# A nanobody against an ArsR family transcriptional regulator

The target was an ArsR family transcriptional regulator from Desulfovibrionaceae.

Target sequence: MHLMEQLAERLKGLSDPTRLRLLALLDCGELCICDLMEALSLPQSKVSRHMSFLKKSGWVTSHRKGKWVYYTLADPDDQLQVAILTTLREYLPNLAVGAEDHERLKQYLKIKNADSCG

Starting nanobody: DVQLVESGGGLVQPGGSLRLSCAASGRTIRYLVMGWFRQAPGKEREFVVAINSGNRTEDAVSLEGRFTISRDNAKNTVYLQINSLRPEDTAVYYCASRGGPSLELVEFPQLYQYWGQGTLVTVSS

Predicted structure:
Amino acid sequence: MHLMEQLAERLKGLSDPTRLRLLALLDCGELCICDLMEALSLPQSKVSRHMSFLKKSGWVTSHRKGKWVYYTLADPDDQLQVAILTTLREYLPNLAVGAEDHERLKQYLKIKNADSCG
Amino acid sequence: DVQLVESGGGLVQPGGSLRLSCAASGRTIRYLVMGWFRQAPGKEREFVVAINSGNRTEDAVSLEGRFTISRDNAKNTVYLQINSLRPEDTAVYYCASRGGPSLELVEFPQLYQYWGQGTLVTVSS
């Protein structure tokens, strides 16, 4: 039995500045790949790789709407996961890089088509 | 999946008040952000007010505090109290939900995952 190893693998999902920024953005609701790319100013391949890691680690889920993939935070059935996400929500928006990410997302949401990604 | 059904719309006189309801099913709203939007004829959908899981609220500044959201987790229902109704409040009112408990960017309908069909509020002139 490797419950401690499973926890360690889950926490590895958070051990990256880009993935922490992605989680902070998803705290605002459902976002598609283009939203995340604009907010972080990163190419699709890099965002997709990190999102795959976060999905595998149990932090995010995805679903398809039309031809686009949308992401949300995973449902909190795990009380440890809920506690960690709650703590991150308290600290991450106060970091300068987090504020810049949110501002870029806000500006992008003002100009994009309401019912599509891109 | 969350299903949202609004009710309580109708014809009201200027200066009156109205309470809209949004019944949710499929999942508890306890951990969701719930919001109200409206769409007047010929206009884009507009943010009205939202409430998070901690009962903190955010409302559109332009609506001058006339719109109050509340929720009852036991009934899995969200309410919109509209006071001092004006003819420009005539619109279809939509209930919506999203994950993530933050109240940042709540005014952006693109971030809401589930939507009701809407209920019409008409304020006579």

All structures and binding effects here were computed, not measured.

## CDR3 near target Asp27 and Cys28

Step 1 was G100H, in the binder's CDR3 loop, and predicted affinity decreased sharply. Binder Gly100 had only grazed target Leu26 and Asp27, at the end of a helix. With histidine there, the nanobody could not be placed reliably on the target. Glycine has no side chain and allows unusual backbone angles, so the ring may have crowded the loop or changed its shape.

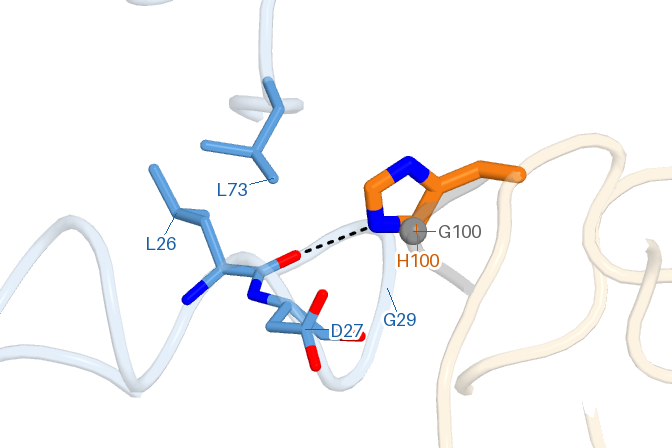
G100H beside target Leu26, Asp27, Gly29 and Leu73, with the old residue in gray, the new side chain in orange and target residues in blue. Only one of the repeated predictions is pictured each time, with dashes for its possible hydrogen bonds; only those that persist from model to model count as bonds in the text.

Step 2, G100Y, was computed to be strongly unfavorable as well. The light touch on target Leu26 and Asp27 again gave way to an uncertain binding arrangement, leaving no dependable contacts to examine. The starting sequence remained the working design.

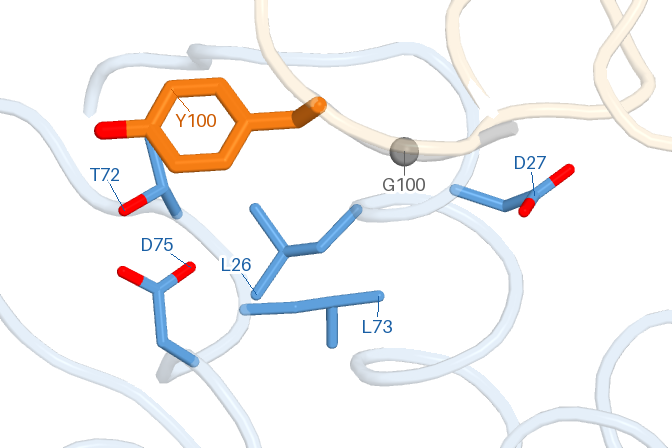
G100Y with target Leu26, Asp27, Thr72, Leu73 and Asp75.

In step 3, the CDR3 swap R98H was expected to enhance affinity greatly. Histidine did what arginine had done, hydrogen bonding to the backbone of target Cys28 and resting against Cys28 and Gly29. The gains appeared elsewhere. In CDR1, binder Tyr31 met target Asp77 and binder Leu32 met target Pro76, while in CDR3 binder Pro101 reached target Asp27. Replacing a long, charged side chain with a compact ring may have let both loops settle closer. R98H entered the working design.

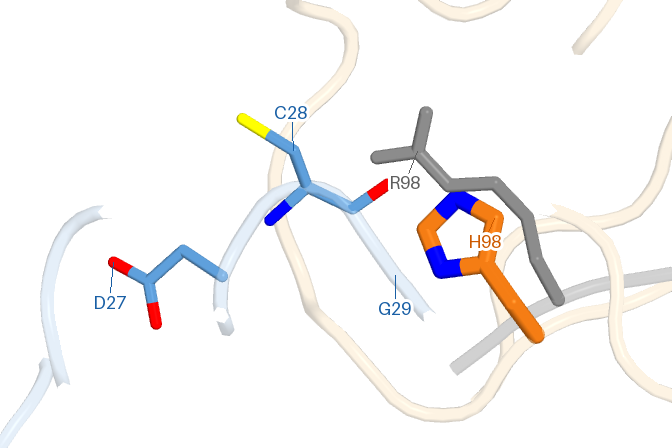
R98H next to target Asp27, Cys28 and Gly29.

## CDR3 along the target's helices and strand

Step 4 made the swap F108H, farther along CDR3, and predicted affinity fell steeply. Binder Phe108 had lain across Lys106, Leu109 and Lys110 on a target helix, whereas histidine touched only Leu109. Binder Gln110 also traded its hydrogen bond to the backbone of target Leu109 for simple packing, and binder Leu111 lost target Cys28. A leucine and the hydrocarbon stems of lysines can form a greasy patch, which the smaller, more polar histidine probably covered poorly. Phenylalanine stayed.

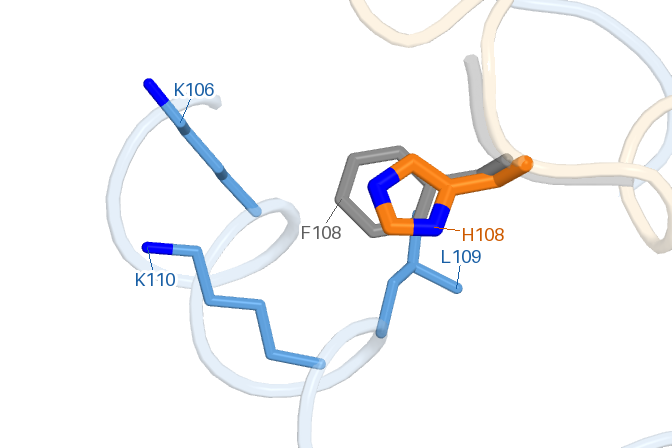
F108H against target Lys106, Leu109 and Lys110.

P101A, in step 5, was computed to be favorable. Binder Pro101 had leaned on target Asp27 and Arg89. Alanine gave up that packing, but its backbone hydrogen bonded to both the backbone and the side chain of Asp27, and the backbone of binder Ser102 gained a bond to the same aspartate. Proline lacks an amide hydrogen and stiffens the chain, so its removal plausibly freed this stretch of CDR3 to pair with the target. The working design now carried R98H/P101A.

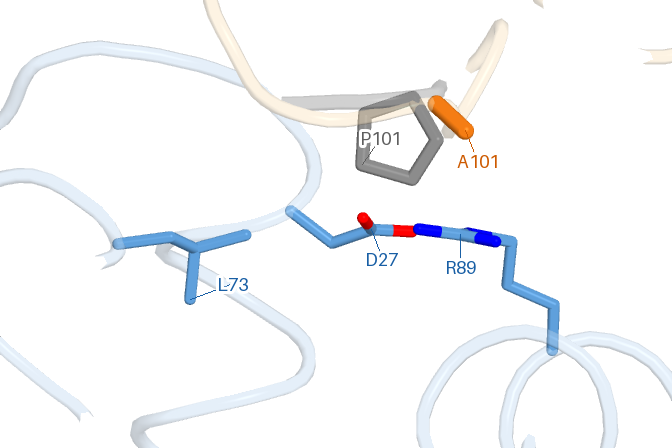
P101A with target Asp27, Leu73 and Arg89.

Step 6 repeated G100Y on this new background, where it was expected to reduce affinity severely. Glycine had been in faint contact with target Asp27 and Leu73. This time tyrosine had a defined position, hydrogen bonding to the backbone of Leu73 on a target strand and packing against Leu73 and Pro76. However, binder Tyr31 lost target Pro76, and binder Ala101 lost its backbone pairing with target Asp27. The ring seemed to gain its contacts by displacing more useful ones, and the swap was dropped.

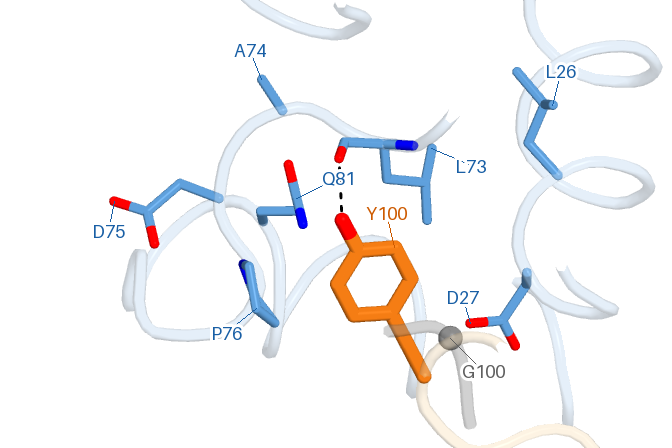
G100Y among target Leu26, Asp27, Leu73, Ala74, Asp75, Pro76 and Gln81.

With G99Q in step 7, predicted affinity was essentially unchanged. Binder Gly99 had skimmed target Leu73 and Pro76, while glutamine hydrogen bonded to the Leu73 backbone and lay against Pro76. The cost of ordering a flexible polar side chain may have offset those additions. Position 99 evidently had room for a side chain, though the working design kept glycine.

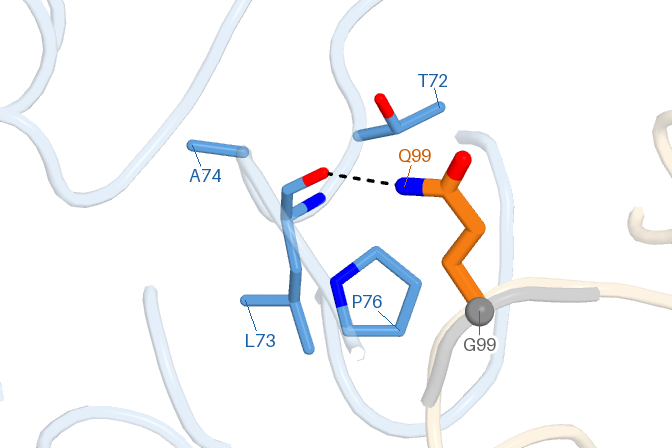
G99Q near target Thr72, Leu73, Ala74 and Pro76.

Step 8 tried F108W, and predicted affinity decreased. Tryptophan held on to target Leu109 and Lys110 but lost Lys106, and binder Leu111 came away from target Leu109. The larger ring probably fitted the helical patch less well and disturbed its neighbor, so added hydrophobic area was not enough. The swap was not kept.

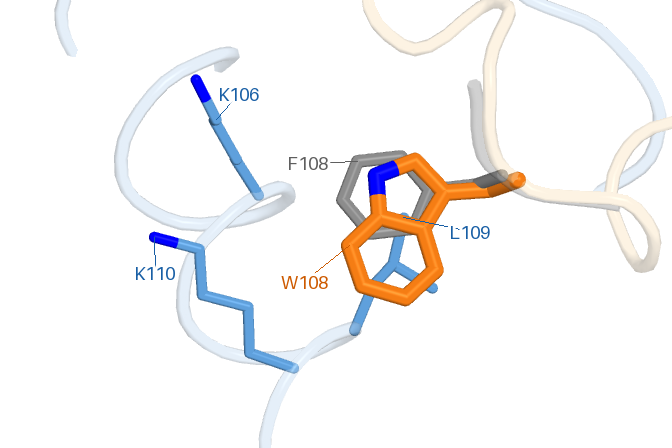
F108W beside target Lys106, Leu109 and Lys110.

## CDR1 and the length of CDR3

Step 9 combined Y31R/L105P/E107V and was computed to be highly unfavorable. In CDR1, binder Tyr31 had packed against target Pro76, Asp77 and Val82. In CDR3, binder Leu105 had rested on the target's own Leu105 and Lys106, and binder Glu107 had just brushed that lysine. No reliable complex emerged for the variant. The loss of the aromatic ring or a proline-induced bend could have been responsible, but the three swaps could not be judged separately. All were discarded.

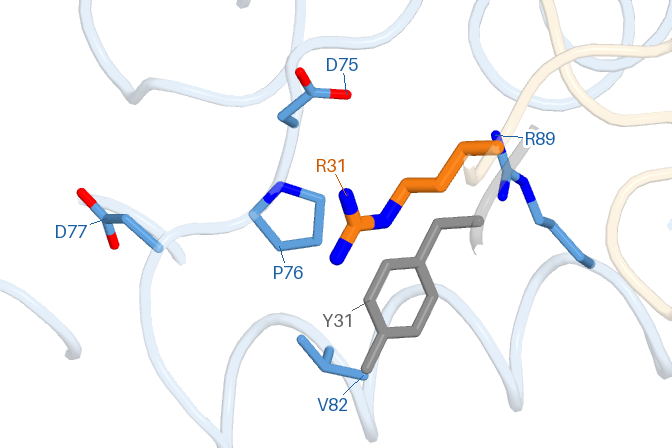
Y31R with target Asp75, Pro76, Asp77, Val82 and Arg89.

In step 10, S102N was computed to be about neutral. Like binder Ser102, asparagine packed against target Asp27 and Cys28 and used its backbone to hydrogen bond with the backbone and side chain of Asp27. Because those bonds came from the CDR3 main chain, another small polar residue could apparently serve equally well. Serine was retained.

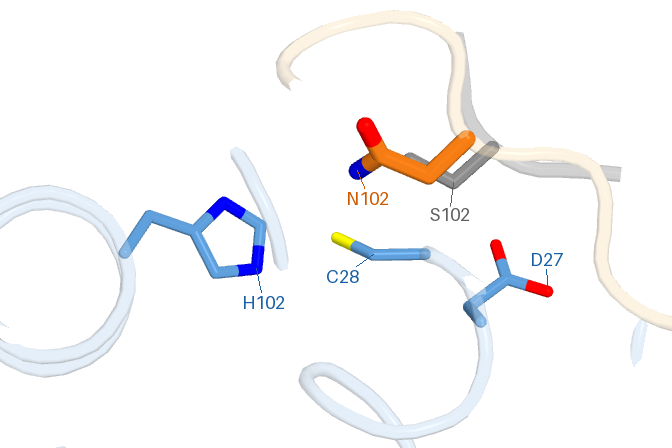
S102N alongside target Asp27, Cys28 and His102.

Step 11, L111I, left predicted affinity about where it was. Isoleucine preserved this CDR3 residue's backbone pairing with target Glu30 but lost leucine's packing against target Cys28, Leu31 and Leu109. The contacts did not explain why that loss cost so little, although the backbone bond may have been the more important part. The working design did not change.

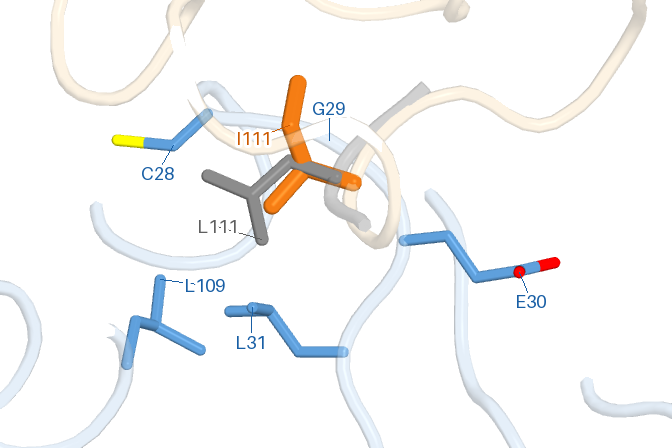
L111I with target Cys28, Gly29, Glu30, Leu31 and Leu109.

R27W/L105V/F108Y followed in step 12 and was expected to reduce affinity. In CDR1, binder Trp27 touched target Pro76 just as arginine had. In CDR3, the shorter Val105 kept target Lys106 but no longer reached target Leu105, and binder Tyr108 kept target Leu109 and Lys110 but lost Lys106. Binder Tyr31 also parted from target Asp77, and binder Leu111 from target Cys28. Thinner packing along the helix was a plausible cause, though no single swap could be blamed. None was carried forward.

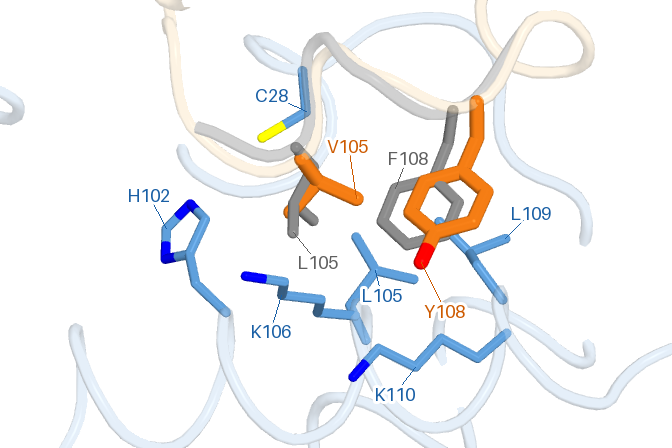
L105V/F108Y facing target Cys28, His102, Leu105, Lys106, Leu109 and Lys110.

Step 13 introduced G99E/S102L/L105I, all in CDR3, and brought a large decrease in predicted affinity. Beforehand, binder Gly99 had sat lightly by target Leu73 and Pro76, binder Ser102 had bonded to target Asp27, and binder Leu105 had covered target Leu105 and Lys106. Afterward, the nanobody's position was too uncertain to assign contacts. A new charge, a bulkier residue beside target Asp27 and altered branching against the helix were all possible causes. The set was rejected.

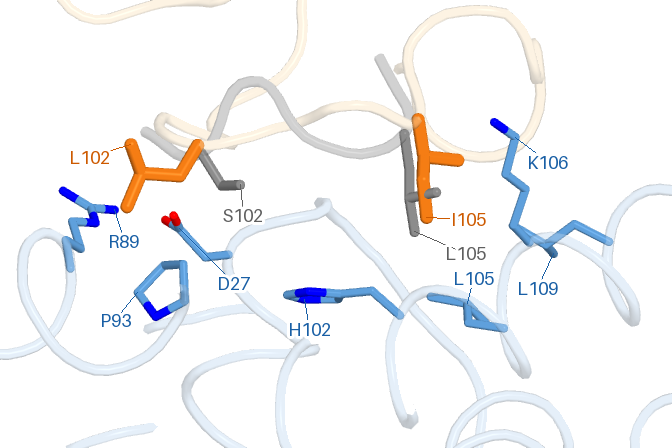
S102L/L105I with target Asp27, Arg89, His102, Leu105, Lys106 and Leu109.

Step 14, Y31F/L32E/F108L, was computed to be unfavorable. Neither edited CDR1 residue held a stable contact any longer: binder position 31 lost target Pro76, Asp77 and Val82, and position 32 lost Pro76. Binder Arg27 left that proline too. Binder Leu108 reached only target Leu109, missing the flanking lysines, while binder Gln113 picked up target His63. Both the retreat of CDR1 and the smaller side chain at 108 may have contributed. The working design remained R98H/P101A.

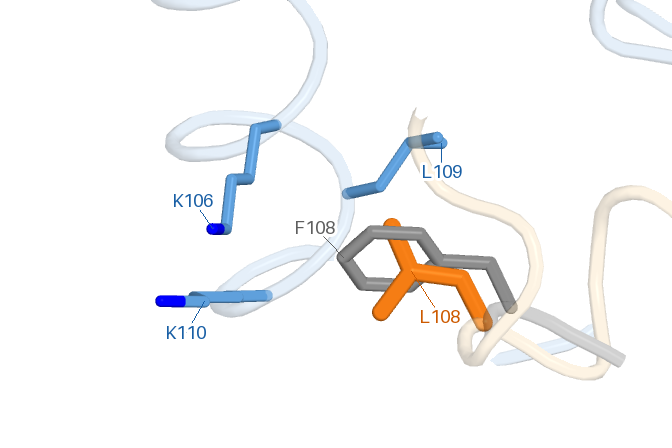
F108L next to target Lys106, Leu109 and Lys110.

## CDR3 around target Cys28, Leu73 and His102

H98F, in step 15, was expected to have little effect on affinity. Phenylalanine packed against target Cys28 and Gly29 as histidine had, but its side chain could not hydrogen bond to the Cys28 backbone. Arginine had made that bond and still fared much worse than histidine. Together, these results suggested that a flat, largely uncharged ring mattered more here than the bond did. The swap was not adopted at this step.

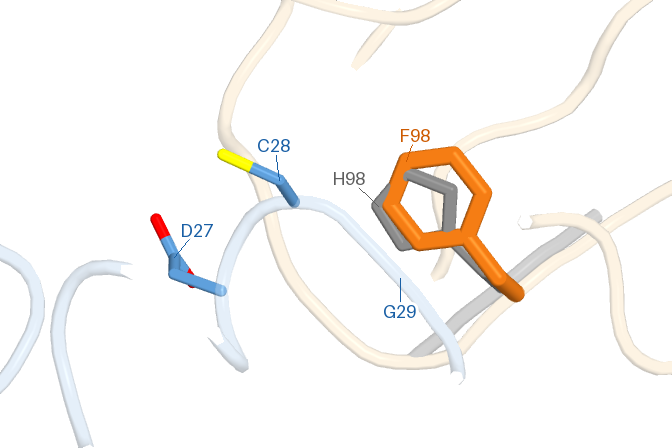
H98F beside target Asp27, Cys28 and Gly29.

Step 16 tested E104L, and predicted affinity held roughly steady. Binder Glu104 and its leucine replacement both lay against His102 on the target helix. That contact therefore appeared not to depend on a negative charge, nor to benefit from a greasier side chain. Glutamate stayed.

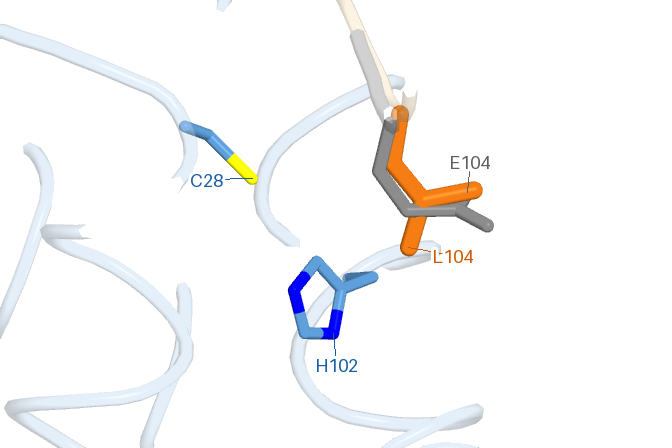
E104L with target Cys28 and His102.

Step 17 brought together H98F/G99Q/Y112W, and predicted affinity increased. Binder Phe98 kept the packing against target Cys28 and Gly29 without histidine's hydrogen bond. Binder Gln99 packed against target Leu73 and Ala74, where glycine had offered only a slight touch on Leu73 and Pro76. Neither tyrosine nor tryptophan at binder position 112 made lasting contact with the target.

Elsewhere, binder Glu107 formed a salt bridge with target Lys106, and binder Arg27 shifted from target Pro76 to Asp75. Binder Tyr31 lost target Asp77, and binder Leu32 lost target Pro76. Since H98F and G99Q had each been neutral alone, the gain may have come from Trp112 shaping CDR3 indirectly or from the swaps acting together. Y112W was never tried alone, so the question stayed open. All three joined the working design.

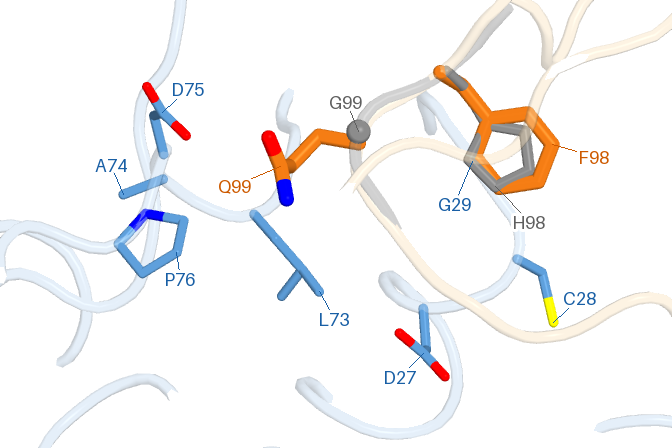
H98F/G99Q with target Asp27, Cys28, Gly29, Leu73, Ala74, Asp75 and Pro76.

## The whole interface

The best design overall carried R98F/G99Q/P101A/Y112W. Its interface was modeled with confidence, and its predicted affinity was far higher than that of the starting nanobody.

Final sequence: DVQLVESGGGLVQPGGSLRLSCAASGRTIRYLVMGWFRQAPGKEREFVVAINSGNRTEDAVSLEGRFTISRDNAKNTVYLQINSLRPEDTAVYYCASFQGASLELVEFPQLWQYWGQGTLVTVSS

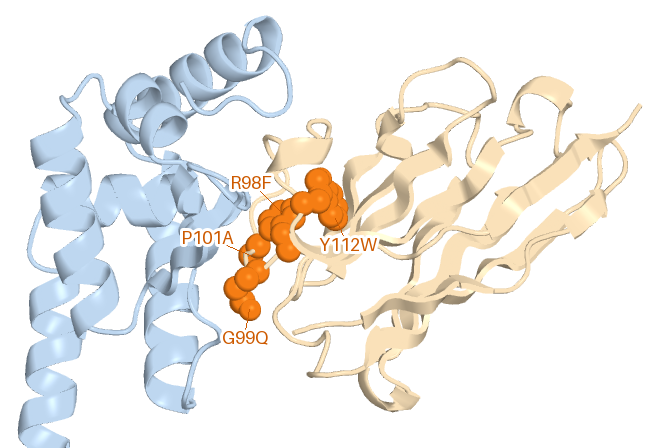
The final complex, with the target in pale blue, the binder in pale orange and the side chains that differ from the start as orange spheres.

## What the target wanted from a binder

Around target Asp27 to Glu30, the predictions favored a close-fitting CDR3 with its backbone available for hydrogen bonds. That meant histidine or phenylalanine over arginine at binder position 98, glycine at 100, and alanine over proline at 101. Serine or asparagine suited position 102, and either leucine or isoleucine at 111 maintained the backbone pairing with target Glu30.

On the target helix bearing Lys106, Leu109 and Lys110, they favored phenylalanine at binder position 108. Every replacement lost the packing against Lys106, although only histidine and tryptophan were tested alone. The best model also had binder Leu105 against this helix and binder Glu107 paired with target Lys106, while position 104 accepted glutamate or leucine.

Along the stretch beginning at target Leu73, that model placed binder Gln99 on target Leu73 and Ala74, binder Arg27 in a salt bridge with target Asp75, and binder Tyr31 on target Pro76 and Val82. Binder Gln99 and Trp112 showed a predicted benefit only as a set with Phe98.

The predictions argued against bulky rings at binder position 100, a more polar or larger ring at 108, and the combined swaps that altered binder Tyr31 or Leu105. They favored new contacts only where the backbone pairing with target Asp27 and the packing along the helix were preserved.